Design review of an antibody Fv against Csx16

The starting design was an antibody Fv modelled against the CRISPR-associated protein Csx16 from Betaproteobacteria. Its heavy chain covered a hydrophobic patch of helix and strand residues, while its light chain lay along a strand edge and a neighbouring helix. All structures and outcomes described here were computed rather than measured, so real binding may differ.

Target sequence: MTTYFVSRHTGAIEWIKQQPQWQIDEFTQHLDVTRIQAGDMVLGTLPLHLAAEVCSRGAKFYFGAVLD

Starting design, numbered sequentially along each chain: VH: EVHLLESGGNLVQPGGSLRLSCAASGFTLSGYIMSWVRQAPGKGLEWVSGVEEVFGEIDYADAVKGRFTITRDNSKNTLYLQMNSLRAEDTAIYYCAKADLFPSPNADYSWGQGTLVTVSS VL: DIQMTQSPSSLSASVGDRVTITCQASQDIVNQLAWYQQKPGKAPELRIYDADNLGTGVPSRFSGSGSGTDFTFTISSLQPEDIATYYCQQYVLLRWTFGPGTKVDIK

In silico complex, binder last:
Amino acid sequence: MTTYFVSRHTGAIEWIKQQPQWQIDEFTQHLDVTRIQAGDMVLGTLPLHLAAEVCSRGAKFYFGAVLD
Amino acid sequence: EVHLLESGGNLVQPGGSLRLSCAASGFTLSGYIMSWVRQAPGKGLEWVSGVEEVFGEIDYADAVKGRFTITRDNSKNTLYLQMNSLRAEDTAIYYCAKADLFPSPNADYSWGQGTLVTVSS
Amino acid sequence: DIQMTQSPSSLSASVGDRVTITCQASQDIVNQLAWYQQKPGKAPELRIYDADNLGTGVPSRFSGSGSGTDFTFTISSLQPEDIATYYCQQYVLLRWTFGPGTKVDIK
Repeated sequence: MTTYFVSRHTGAIEWIKQQPQWQIDEFTQHLDVTRIQAGDMVLGTLPLHLAAEVCSRGAKFYFGAVLD
Repeated sequence: EVHLLESGGNLVQPGGSLRLSCAASGFTLSGYIMSWVRQAPGKGLEWVSGVEEVFGEIDYADAVKGRFTITRDNSKNTLYLQMNSLRAEDTAIYYCAKADLFPSPNADYSWGQGTLVTVSS
Repeated sequence: DIQMTQSPSSLSASVGDRVTITCQASQDIVNQLAWYQQKPGKAPELRIYDADNLGTGVPSRFSGSGSGTDFTFTISSLQPEDIATYYCQQYVLLRWTFGPGTKVDIK
């Protein structure tokens, strides 16, 4: 089980690092969805179709999708 | 205890301006999505504007773009909605709403009681 | 924008009945859907979040299911205090959208 944080925003990255309830395994600006396994978690921002793909692989996506 | 209290609703003529306030207690605005949602008499819920400062996102409904401005004052833990060039169709109860950025076991998607804005001649 | 629809627009049921409301999104919203209860003259109150999670302090007779575009809200045994209008809401985008509402009444 791997928790990803997907953001290009350095302020968001610094903010999540200050939140003791979250333990992020990998920070990335661009998620490679082919690495996603069932039970993984993705936090941050993704195009809506990639958020849907993350979930179709058995992982959970949280926060903001954007329209392409 | 989470509490949201809206104020500033009033009767105003078309073309006028109002500023709504939403005083928050029990949480800090900066960690959440904050939105204004309105409900015209006898109608459904309509999102007006939202802001979150972790990713720096602000957005507005098309019907209010260019006329309304959402802001916040973190020192007062208060969300604002500046409404300019008001029209009759802006008549509604305006709610302040809070949502989580990320899910938690004790999610609290709280709304205030609303403040009534009436735009008529 | 993501359009939300609900069915039925209204219903009447007896105390103790199972009530089911459906909500459809025009695009895949994953599981980022909430259900709110609104009583006349009051603000909406959360019942279900993330499609199937019970809100804090919400009675266990409320439940939700679904993912993608098709979602269901259920009251397992309708109580008199459940008379209200129920709204679904997507929050996959910052630009929220709501279903048109389902009025629930007692026969």

Heavy-chain F102 in CDR-H3 sat among target F5, W15, I16, W22, L43, Y62 and F63. In CDR-H2, heavy-chain F55 met target F5, A12, T45 and F63, and heavy-chain V54 rested against target A12 and W15. Light-chain Q32 hydrogen bonded to the backbone of target F61 and F63, and light-chain V92 paired backbone to backbone with target A65. Light-chain V30 lay against the target helix at A51, A52 and C55.

Trial 1 made heavy-chain E52→V, and predicted affinity was about the same. Both side chains rested against target F63 from CDR-H2, suggesting that this contact had no need of a charge. The starting design was retained.

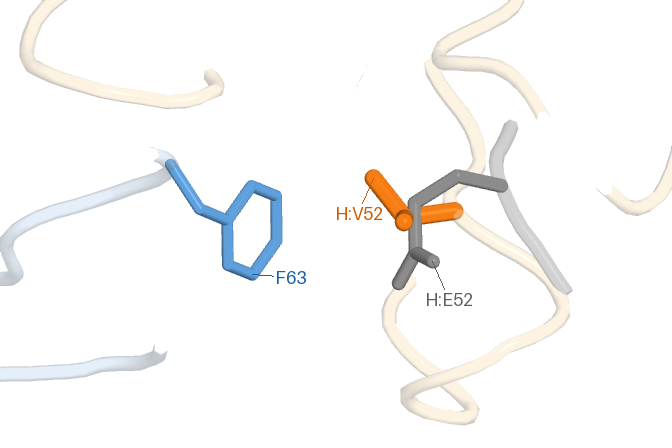
Heavy-chain E52→V is shown beside target F63, with the old side chain in gray, the new one in orange and the target in blue. Here and below, any dashes link polar atoms that lie close in one sampled model; the discussion ignores those that don't recur across predictions.

In trial 2, light-chain Q32→L was predicted to impair binding and was dropped. The glutamine in CDR-L1 had hydrogen bonded to the backbone of target F61 and F63, which a leucine side chain cannot do. The mutant could not be placed reliably, so the loss of those bonds was only a likely explanation.

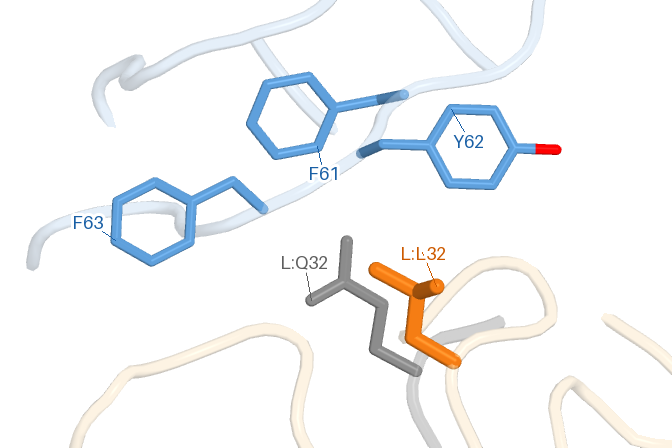
Light-chain Q32→L is shown with target F61, Y62 and F63.

Trial 3, heavy-chain V54→Y, ranked lower than the starting design and was also discarded. The compact valine had fitted against A12 and W15 on a target helix. Tyrosine may have been too large for that space, although its modelled position was too uncertain to tell.

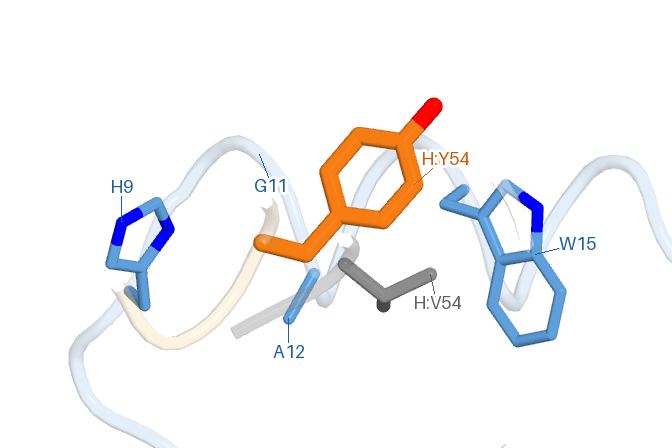
Heavy-chain V54→Y is shown with target H9, G11, A12 and W15.

For heavy-chain L101→F in trial 4, the predicted effect was negative, and leucine stayed. This CDR-H3 residue had leaned against target F63. Aromatic rings can pair well, but a larger, stiffer side chain may not have fitted here. No dependable structure emerged to confirm that.

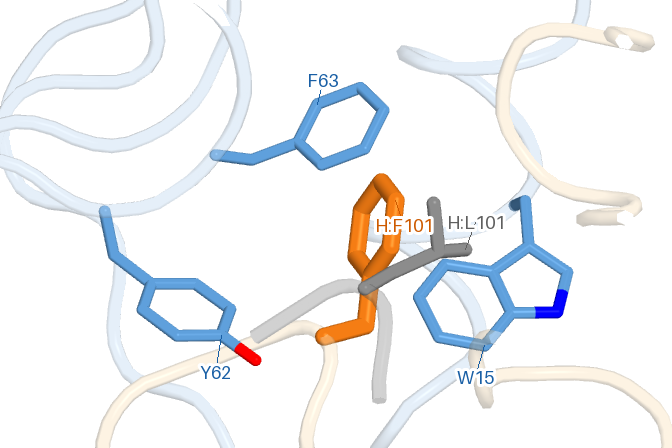
Heavy-chain L101→F is shown with target W15, Y62 and F63.

Trial 5 combined heavy-chain E52→V with light-chain L93→I, and the pair ranked higher, becoming the best design so far. The valine kept the contact with target F63. In CDR-L3, isoleucine reached target A65 as well as L67, which leucine had already met. Light-chain I2 also came against target L67, while light-chain V30 lost target A51. A closer fit around the end of the target strand may have helped, but the isoleucine was not tried without the valine and could not take sole credit.

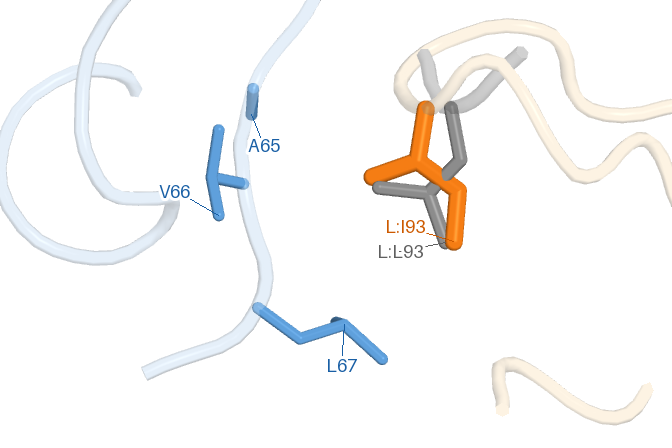
Light-chain L93→I is shown with target A65, V66 and L67.

With light-chain N31→Q in trial 6, predicted affinity was higher, and the mutation was carried forward. It lengthened a CDR-L1 side chain while preserving its amide. Neither residue held a consistent contact with the target, so the contacts did not explain the gain.

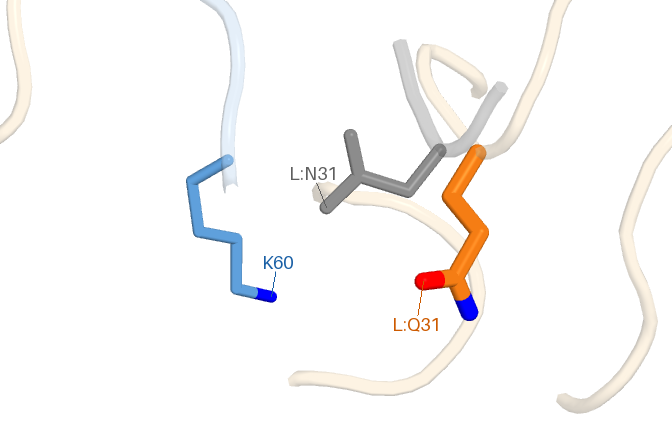
Light-chain N31→Q is shown with target K60.

Trial 7 paired heavy-chain G56→M with light-chain D28→E, and the ranking was essentially unchanged. Methionine, like glycine, only grazed target H9. Glutamate settled against target A52, where aspartate had just brushed L48 and A52, and the hydrogen bond from light-chain Q32 shifted along the target backbone from F61 to F63. These changes were either minor or offset each other, and neither mutation was kept.

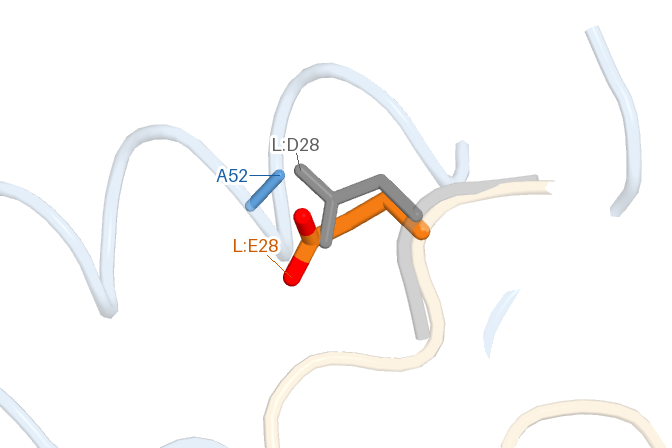
Light-chain D28→E is shown with target A52.

Heavy-chain F55→D, in trial 8, was predicted to be very harmful and was rejected. In the best design so far, the ring had nestled among target F5, A12, G44, T45 and F63. Aspartate would remove that broad nonpolar surface and put a charge in a largely hydrophobic site. This was a plausible cause, though the mutant's placement was unresolved.

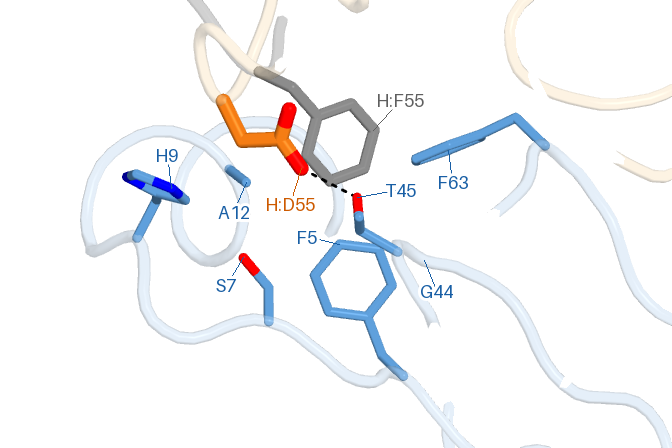
Heavy-chain F55→D is shown with target F5, S7, H9, A12, G44, T45 and F63.

Trial 9 made light-chain D28→V, which was predicted to improve binding and joined the best design so far. Valine, like aspartate, made only glancing contact with target L48 and A52, and the differences appeared elsewhere. Light-chain V30 regained target A51, light-chain Q32 switched its hydrogen bond from the backbone of target F61 to that of F63, and light-chain D50 lost a hydrogen bond to target Y62. The same switch had brought no gain in trial 7, where glutamate preserved the charge. Removing an acid beside a nonpolar helix face was therefore a possible reason for the improvement.

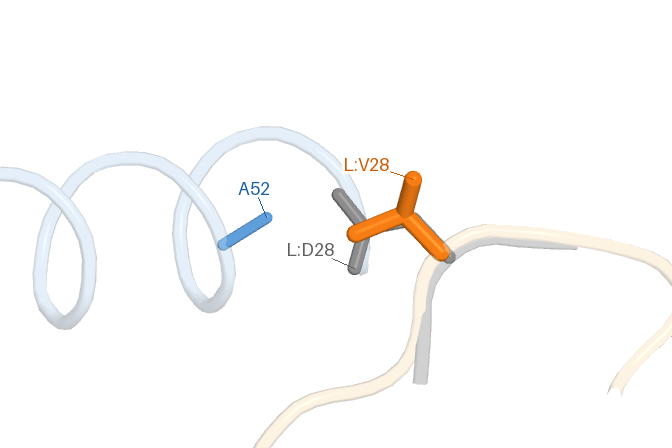
Light-chain D28→V is shown with target A52.

In trial 10, light-chain Q31→Y ranked lower, so glutamine remained. It had only skimmed target C55 and K60, whereas tyrosine lay against C55, K60 and Y62 and hydrogen bonded to the backbone of target F61. The contacts did not account for the decline, a reminder that a fuller interface need not rank higher.

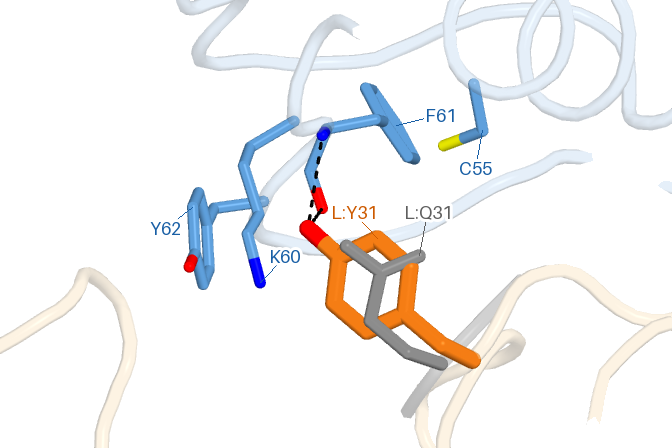
Light-chain Q31→Y is shown with target C55, K60, F61 and Y62.

Trial 11 made heavy-chain L101→E and P103→A together, and predicted affinity was far lower. By this stage the leucine lay against target W15 and F63, and the proline against target W22 and Y62. Glutamate would bring a charge to these aromatic surfaces, while alanine would offer less contact and might loosen the loop carrying heavy-chain F102. The mutant gave no trustworthy structure, and the blame could not be divided between the mutations. Both were dropped.

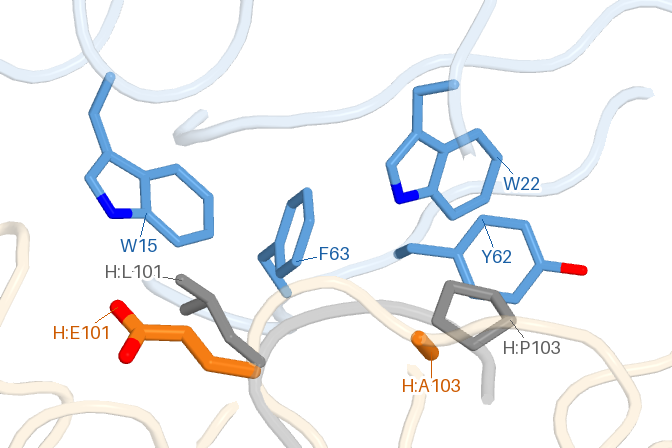
Heavy-chain L101→E and P103→A are shown with target W15, W22, Y62 and F63.

The predicted effect of heavy-chain F55→L in trial 12 was strongly negative, and phenylalanine was retained. It had contacted target F5, A12, G44, T45 and F63, with its backbone hydrogen bonded to target H9. Leucine kept only the F63 contact. The loss also spread, as heavy-chain I33 and V52 left target F63 and heavy-chain V54 left target A12. Together with trial 8, this suggested that hydrophobicity alone was insufficient, and that the size and flat shape of the ring helped seat the surrounding residues.

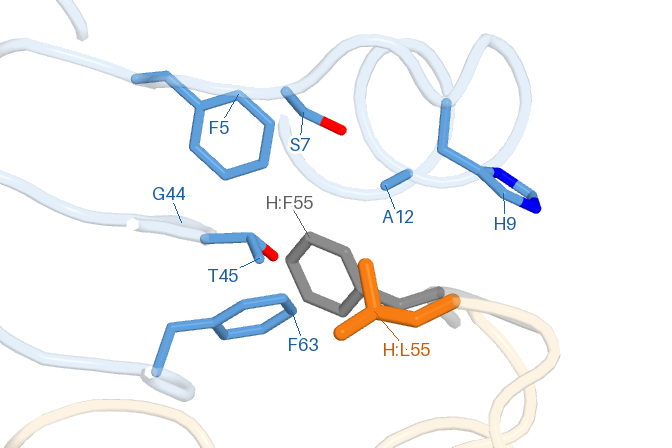
Heavy-chain F55→L is shown with target F5, S7, H9, A12, G44, T45 and F63.

Trial 13 combined heavy-chain G56→D with light-chain V30→T and ranked far higher, becoming the best design so far. Aspartate hydrogen bonded to target H9, which glycine had scarcely reached. A carboxylate is a natural partner for histidine, offering a polar interaction that the methionine of trial 7 had not made. Threonine, similar in shape to valine, kept target A51 and C55 and added F61.

Nearby, light-chain Q31 came against target K60, light-chain Q32 met target F61, and light-chain D50 recovered its hydrogen bond to target Y62, although heavy-chain F55 lost target G44. The new bond to histidine and the closer light-chain fit could both have contributed, since neither mutation was tested alone.

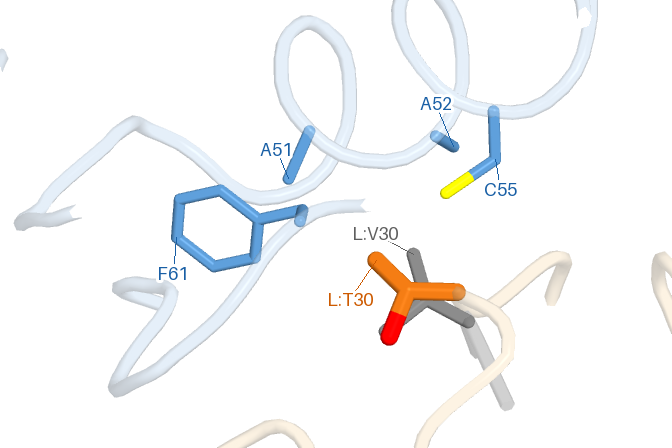
Light-chain V30→T is shown with target A51, A52, C55 and F61.

Heavy-chain I33→M in trial 14 was predicted to be harmless but offered no advantage, so it was not adopted. From CDR-H1, methionine touched target F63 more lightly than isoleucine had. Heavy-chain F55 regained target G44, while heavy-chain E57 lost target F63, heavy-chain L101 lost target W15, and light-chain D50 lost its packing against target Y62. These particular contacts appeared to allow some rearrangement.

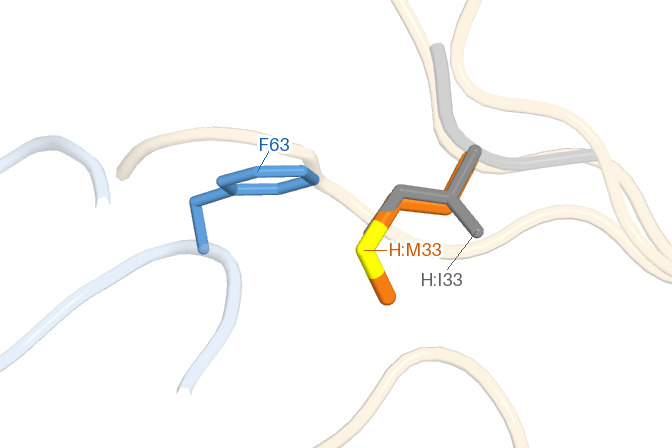
Heavy-chain I33→M is shown with target F63.

Trial 15 restored the original residue with light-chain I93→L, and predicted affinity stayed about level. Leucine met target A65 and L67, as isoleucine had, and added V66, while light-chain I2 lost target L67. Either side chain seemed to suit the site in this background, which further cautioned against crediting trial 5 to isoleucine alone. The best design so far kept isoleucine.

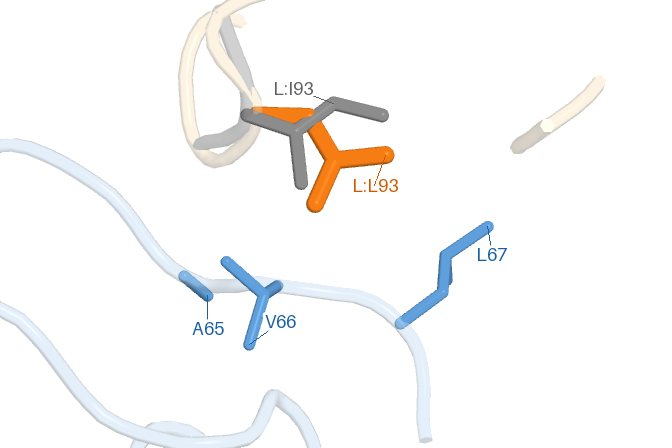
Light-chain I93→L is shown with target A65, V66 and L67.

The overall best design came from trial 13. It carried heavy-chain E52→V and G56→D with light-chain D28→V, V30→T, N31→Q and L93→I. It ranked far higher than the start, and its interface was predicted with confidence.

Final design: VH: EVHLLESGGNLVQPGGSLRLSCAASGFTLSGYIMSWVRQAPGKGLEWVSGVVEVFDEIDYADAVKGRFTITRDNSKNTLYLQMNSLRAEDTAIYYCAKADLFPSPNADYSWGQGTLVTVSS VL: DIQMTQSPSSLSASVGDRVTITCQASQVITQQLAWYQQKPGKAPELRIYDADNLGTGVPSRFSGSGSGTDFTFTISSLQPEDIATYYCQQYVILRWTFGPGTKVDIK

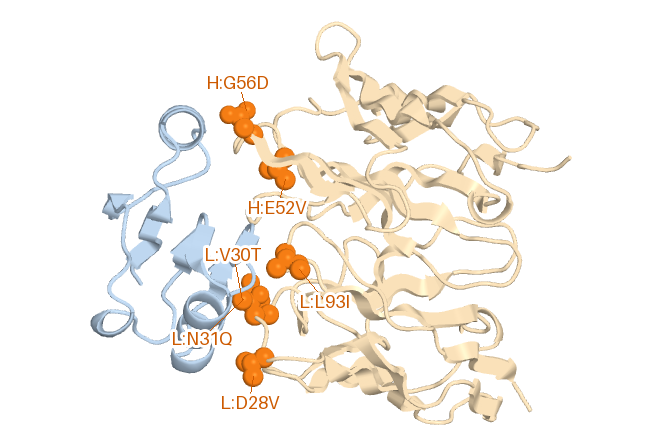
The final complex is shown with the target in pale blue, the binder in pale orange and the side chains that differ from the start as orange spheres.

On the heavy chain, the predictions favored a closely fitted hydrophobic surface over target F5, A12, W15, Y62 and F63. Phenylalanine at heavy-chain position 55 was the clearest preference, supported by a compact valine at 54 and by leucine and proline at 101 and 103. Heavy-chain F102 made broad contact, though it was never mutated. Heavy-chain positions 33 and 52 were more tolerant, and aspartate at 56, facing target H9, was favored in combination with light-chain T30.

On the light chain, the predictions favored glutamine at 32 to hydrogen bond with the target strand, glutamine at 31, valine over aspartate at 28, and either isoleucine or leucine at 93, beside the backbone bond from V92. They argued against aspartate or leucine at heavy-chain 55, the paired heavy-chain L101→E and P103→A mutations, leucine at light-chain 32, and the larger aromatic rings tried at heavy-chain 54 and 101 and light-chain 31.